User: The target is the PTS system mannose-specific IIA component from Hungatella: MRHILIATHGRIASGLKSALKLFLNKADDITVIDAYVGEADENYERDLELFLGGMQEGDEAYIFTDIKAGSVNQKVMAALDGFDKRTVLVTNVNLPLLVGLLVEDDVKTPEEIKAMIEMAQPEVISLEELKKNHVYTTENDFF

The starting minibinder has 65 residues: MDLDILRTLLRILLYFYQALKKDRSPAAIEAVRQAVSEAMAEHPDPDDSPQAVVQTALRILRERQ

The predicted pose of the binder on its target:
Amino acid sequence: MRHILIATHGRIASGLKSALKLFLNKADDITVIDAYVGEADENYERDLELFLGGMQEGDEAYIFTDIKAGSVNQKVMAALDGFDKRTVLVTNVNLPLLVGLLVEDDVKTPEEIKAMIEMAQPEVISLEELKKNHVYTTENDFF
Amino acid sequence: MDLDILRTLLRILLYFYQALKKDRSPAAIEAVRQAVSEAMAEHPDPDDSPQAVVQTALRILRERQ
């Protein structure tokens, strides 16, 4: 069974889950951790431990964090030290990558994930090139 | 069916299909277009969801391998 966790500074994880519900059939099963929100004694490390502890033999996980080397990413990496279930950890996550990875139920291979990440990078859109070309590409004509 | 949601999903489907197949050729684009056309035909009910269409298109693409 595939388990999904999104853990972020602030309510980014909840926001991503909200957006994913627009695109995915099974977004309600996504576990979210909104770190550093609300009360000072909120312990998201316990929520992380509960997520990992709820996985059974043969289960797999995707775990997504917002900022590479940020405190949430570091605590997730520390919790995964010695963890014995197949886990894919992705940081610097964004919505197009999440949609692409999660639209199917299978956990992609590392090579597949790398290729998908390359397609999901933020891009600068040249408004000058858009005005200059005025021509639809095959990809733009797809819809 | 929400066509704006469907259109966004289909664009994402195309980009990741191209990445996973390592194929950006017009043939790869046409393969996705044909699978989407077939998936739309399997979902004539206007109340079918965009997600249902995309799942059908993914099934068709997998079956062609």

Where do they meet?

Advisor: The target offers a largely hydrophobic surface around Phe23, Val99, Val103, Met116 and Met119, along with acidic Glu104 and the aromatic pair Phe142 and Phe143. Binder helix 1 supplies most contacts, helix 2 meets the aromatic pair, and helix 3 reaches target Asn25 and Glu104. All structures and binding effects here are computed, not measured.

User: Binder Ile5 rests against target Leu22 and Phe23. What does Ile5Gly do?

Advisor: Predicted binding is reduced, and no reliable pose emerges. Glycine probably costs both hydrophobic contact and helix stability.

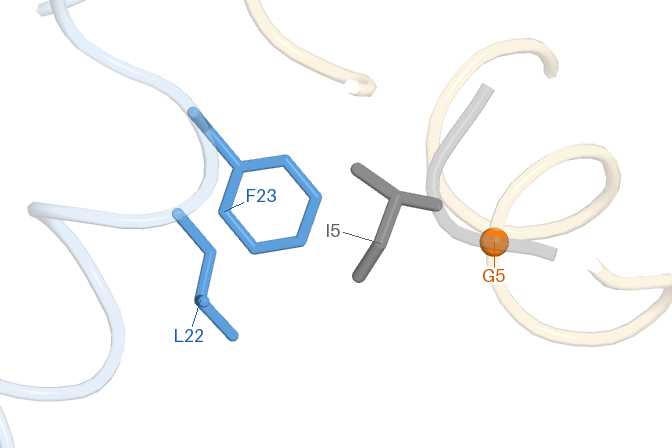
Ile5Gly beside target Leu22 and Phe23, with the old side chain gray, the new one orange and target residues blue. Here and below, any dashes link polar atoms that lie close in one sampled model; the text goes by what most predictions agree on, which may be fewer bonds.

User: Binder Leu9 also touches target Phe23. What about Leu9Met?

Advisor: Predicted binding is improved, making this candidate the baseline. Methionine keeps that contact, and its flexible chain may fit the hydrophobic patch better. Binder Val32 also shifts from target Phe142 to Phe143.

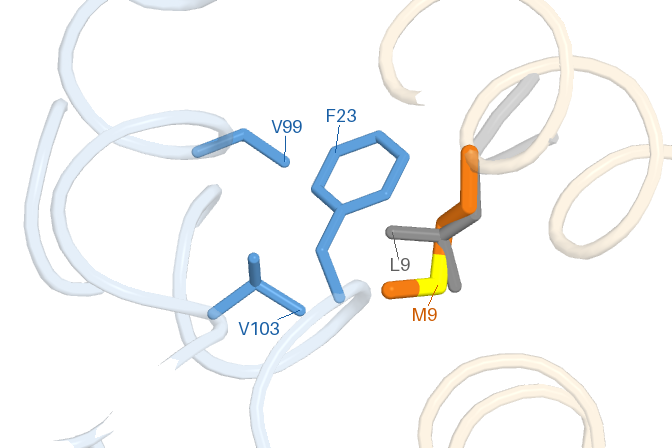
Leu9Met with target Phe23, Val99 and Val103.

User: And Val36Glu, where helix 2 meets target Phe143?

Advisor: This candidate is much less likely to bind, by the model, which cannot place it confidently. A charge is probably costly against that aromatic ring.

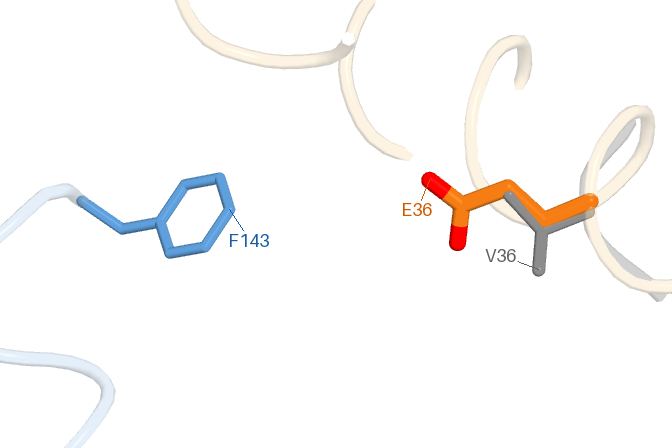
Val36Glu with target Phe143.

User: Suppose Ile5Trp comes with Ala19His? The isoleucine contacts target Leu22 and Phe23, the alanine target Ala115.

Advisor: The pair badly underperforms in silico, with no dependable pose. Either larger ring could crowd its end of helix 1.

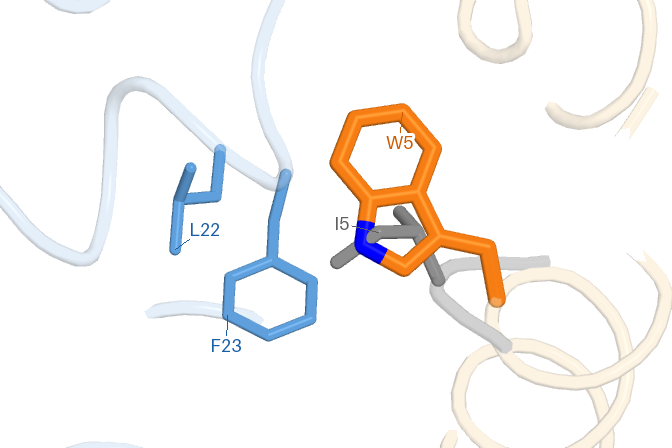
Ile5Trp overlaid on the baseline pose, with target Leu22 and Phe23.

User: What about Ile12Gln with Arg62Gly? The isoleucine touches target Val99, and the arginine forms a salt bridge with target Glu104.

Advisor: Predicted binding is sharply reduced, and the pose is uncertain. A hydrophobic side chain turns polar while a charged partner disappears, and either could be responsible.

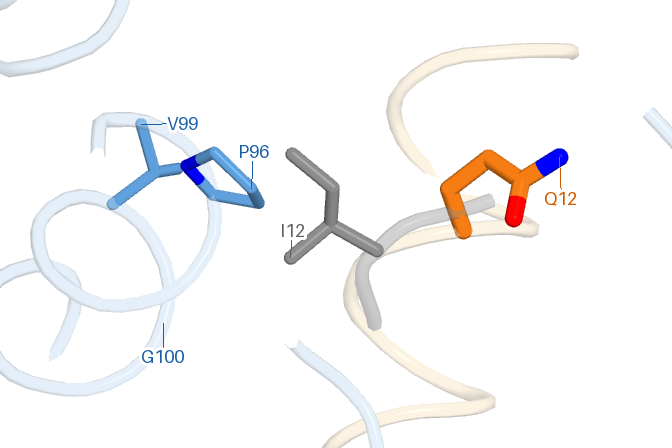
Ile12Gln overlaid on the baseline pose, with target Pro96, Val99 and Gly100.

User: And Leu3Pro with Phe16Asn? The leucine has no stable target contact, while the phenylalanine lies against target Pro96, Gly100, Met116, Met119 and Ala120.

Advisor: This is a far better predicted binder and becomes the baseline, retaining Met9. Binder Pro3 makes no lasting contact, Asn16 touches only target Met116, and binder Met9 gains target Val99. Binder Leu14 and Val32 gain target Phe142, though some other contacts are lost. Removing the bulky ring may let helix 1 settle differently, or proline may shape its first turn; neither replacement is tested alone.

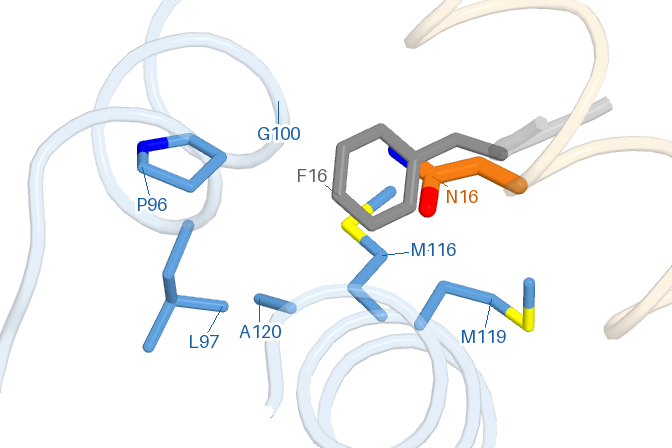
Phe16Asn with target Pro96, Leu97, Gly100, Met116, Met119 and Ala120.

User: How about Val36Tyr with Arg62Asn, at the contacts with target Phe143 and Glu104 respectively?

Advisor: Together they are expected to reduce affinity. Tyrosine still meets target Phe143, but asparagine loses the salt bridge, a plausible cause alongside tyrosine's bulk.

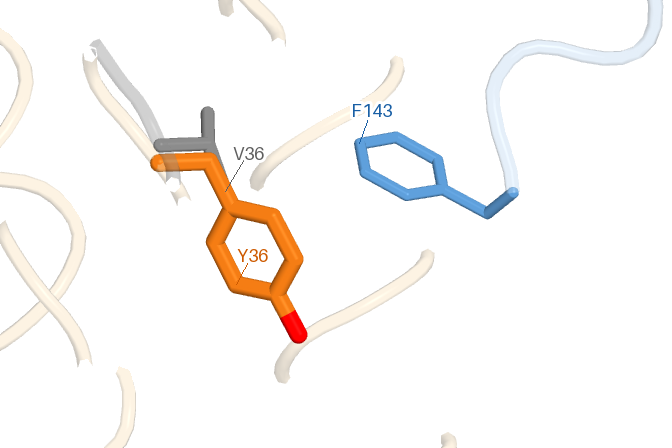
Val36Tyr with target Phe143.

User: Binder Met9 now touches target Phe23, Val99 and Val103, while binder Pro3 has no regular partner. What of Pro3Asp with Met9Leu?

Advisor: This candidate underperforms in silico. Aspartate finds no partner either, and leucine reaches only target Phe23. That fits the earlier preference for methionine, although losing proline may contribute.

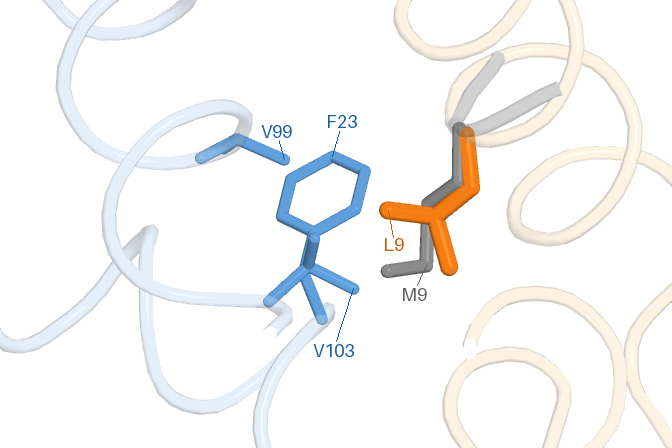
Met9Leu with target Phe23, Val99 and Val103.

User: And Asn16Gln with Gln51Glu? The asparagine touches target Met116; binder Gln51 touches target Leu24 and hydrogen-bonds to the target backbone at Asn25 and Val103.

Advisor: It is a poorer predicted binder. Binder Gln16 adds target Gly100. Binder Glu51 still bonds to target Asn25 but not Val103, and binder Ser49 loses its bond to target Asn25. Glutamate's side chain cannot donate hydrogen bonds, which may disrupt this network.

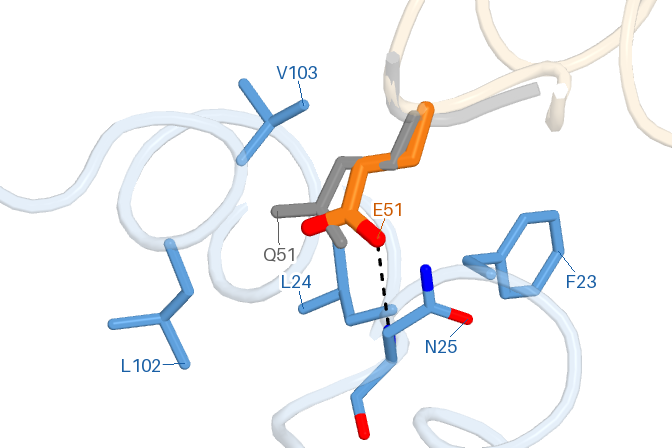
Gln51Glu with target Phe23, Leu24, Asn25, Leu102 and Val103.

User: What if Met9Leu accompanies Ala19Gln? The methionine spans target Phe23, Val99 and Val103, and the alanine meets target Ala115 and Met119.

Advisor: Predicted binding is reduced. Leucine again keeps only target Phe23, while glutamine trades target Met119 for a hydrogen bond to Glu118. Binder Arg62 also lies near the like-charged target Lys108. The new bond apparently cannot offset these changes.

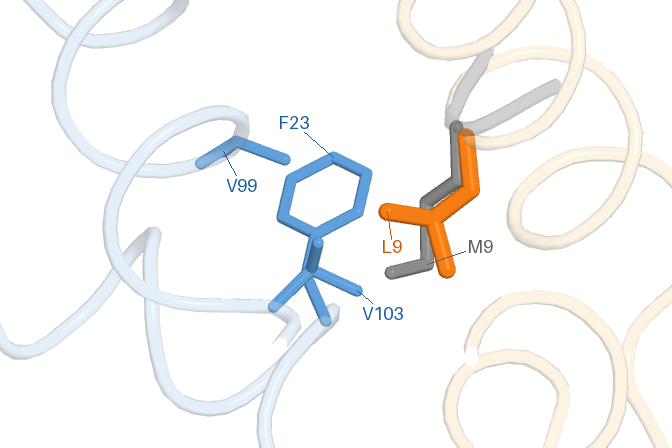
Met9Leu beside target Phe23, Val99 and Val103.

User: Binder Leu20 leans on target Glu112. What does Leu20Asn do?

Advisor: It is expected to reduce affinity greatly. Asparagine only grazes target Glu112, Ala115 and Met116, suggesting that leucine's nonpolar reach matters.

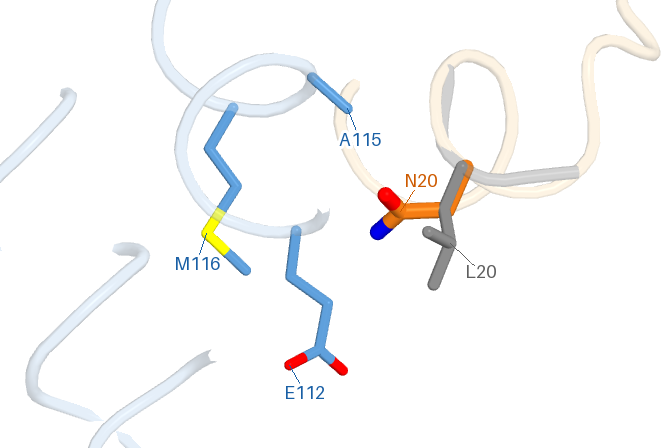
Leu20Asn with target Glu112, Ala115 and Met116.

User: And Gln55Val, where the glutamine hydrogen-bonds to the backbone of target Val103?

Advisor: Predicted binding is essentially unchanged, so the baseline keeps glutamine. Valine nestles against the same residue, perhaps compensating for the lost bond.

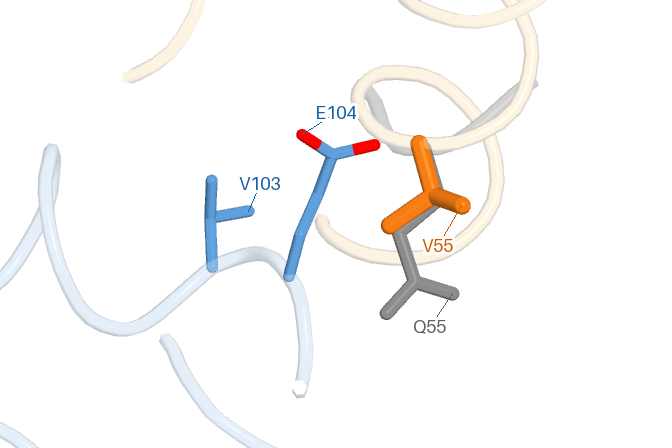
Gln55Val with target Val103 and Glu104.

User: What about Arg7Lys with Ile12Gly? The arginine lies along target Phe143, the isoleucine against target Pro96 and Val99.

Advisor: By the model, binding is far less likely, and no clear pose forms. Glycine probably leaves a gap and loosens the helix, though lysine's share is unknown.

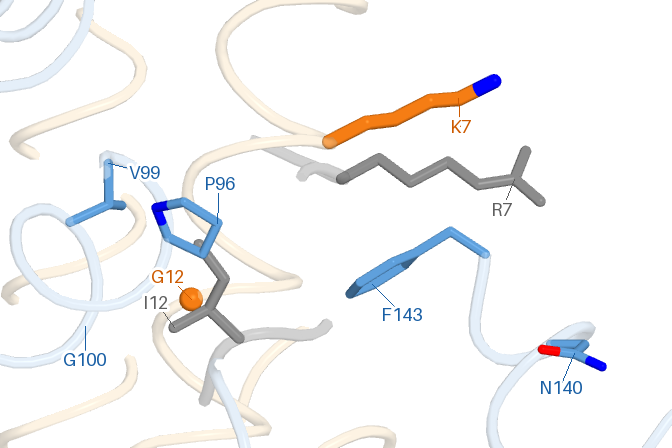
Ile12Gly and Arg7Lys with target Pro96, Val99, Gly100, Asn140 and Phe143.

User: And Arg11Trp with Asn16Asp? The arginine bonds to the backbone of target Asn140, and the asparagine touches target Met116.

Advisor: This is a much poorer predicted binder, without a trustworthy pose. Tryptophan may forfeit the bond, and aspartate would bring charge to a nonpolar patch.

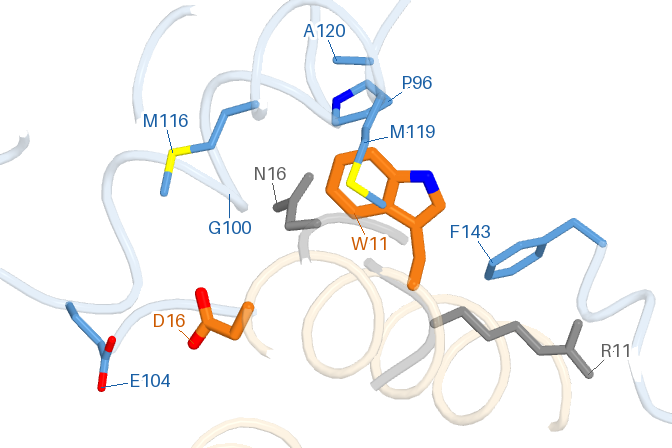
Arg11Trp and Asn16Asp with target Pro96, Gly100, Glu104, Met116, Met119, Ala120 and Phe143.

User: How do Leu10Trp and Gln51Tyr fare? The leucine meets target Phe143; the glutamine contacts target Leu24 and the backbone of Asn25 and Val103.

Advisor: They underperform heavily in silico. Tryptophan retains target Phe143, and tyrosine touches target Leu24 and Asn25 without the backbone bonds. Binder Ser49 loses its bond too, and binder Asn16 moves from target Met116 to Gly100. Lost hydrogen bonds and added bulk could both contribute.

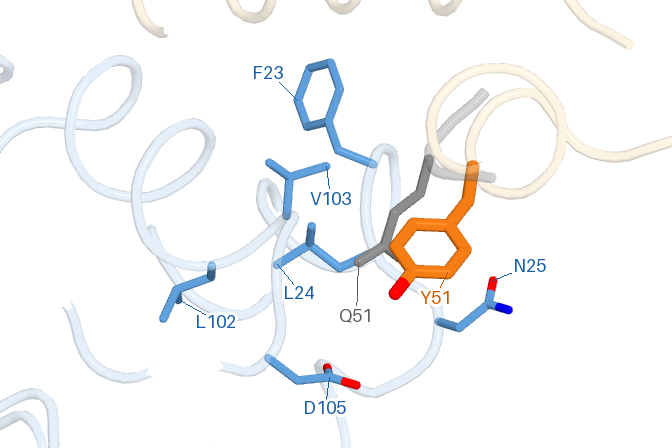
Gln51Tyr with target Phe23, Leu24, Asn25, Leu102, Val103 and Asp105.

User: And Ala19Met with Arg62Lys? The alanine sits against target Ala115 and Met119, and the arginine pairs with target Glu104.

Advisor: Predicted binding is greatly reduced. Both positions keep their partners, while methionine adds target Glu118 and lysine adds a salt bridge to target Asp106. The contacts do not explain this result.

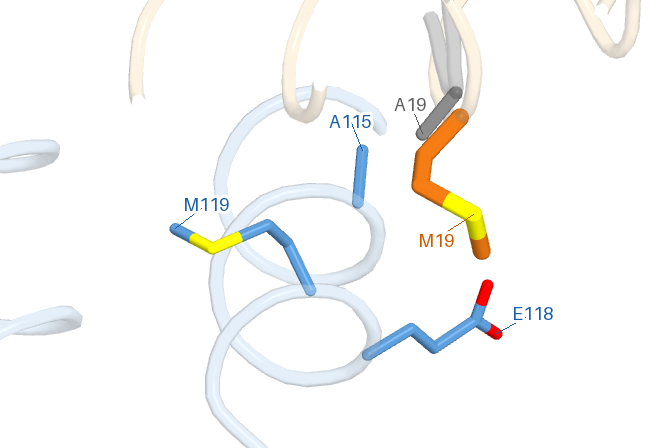
Ala19Met with target Ala115, Glu118 and Met119.

User: Which candidate ranks highest overall?

Advisor: The one carrying Leu3Pro, Leu9Met and Phe16Asn, a far better predicted binder than the start, with a confidently modelled interface: MDPDILRTMLRILLYNYQALKKDRSPAAIEAVRQAVSEAMAEHPDPDDSPQAVVQTALRILRERQ

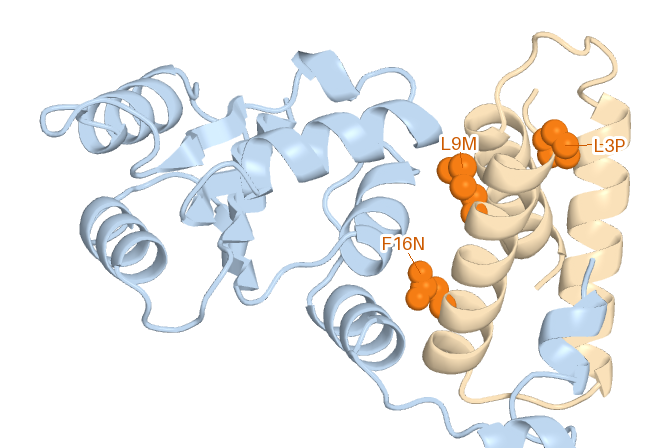
The whole complex, with the target pale blue, the binder pale orange and side chains that differ from the start as orange spheres.

User: What does this target want from a binder?

Advisor: On binder helix 1, the predictions favor nonpolar side chains: Ile5 against target Leu22 and Phe23, methionine at 9 across target Phe23, Val99 and Val103, and leucine at 20 against target Glu112. On helix 2, they favor valine at 36 beside target Phe143.

Paired replacements suggest, less directly, keeping binder Ile12 hydrophobic, Ala19 small and Asn16 compact and neutral, alongside Pro3. They also favor binder Gln51 for bonding to the target backbone and binder Arg62 for pairing with target Glu104. Binder position 55 accepts glutamine or valine.

The predictions disfavor glycine at helix 1's hydrophobic contacts and acidic residues against nonpolar patches. Every candidate adding a large aromatic side chain also underperforms in silico, though each carries a second replacement. Extra contacts alone do not ensure better predicted binding.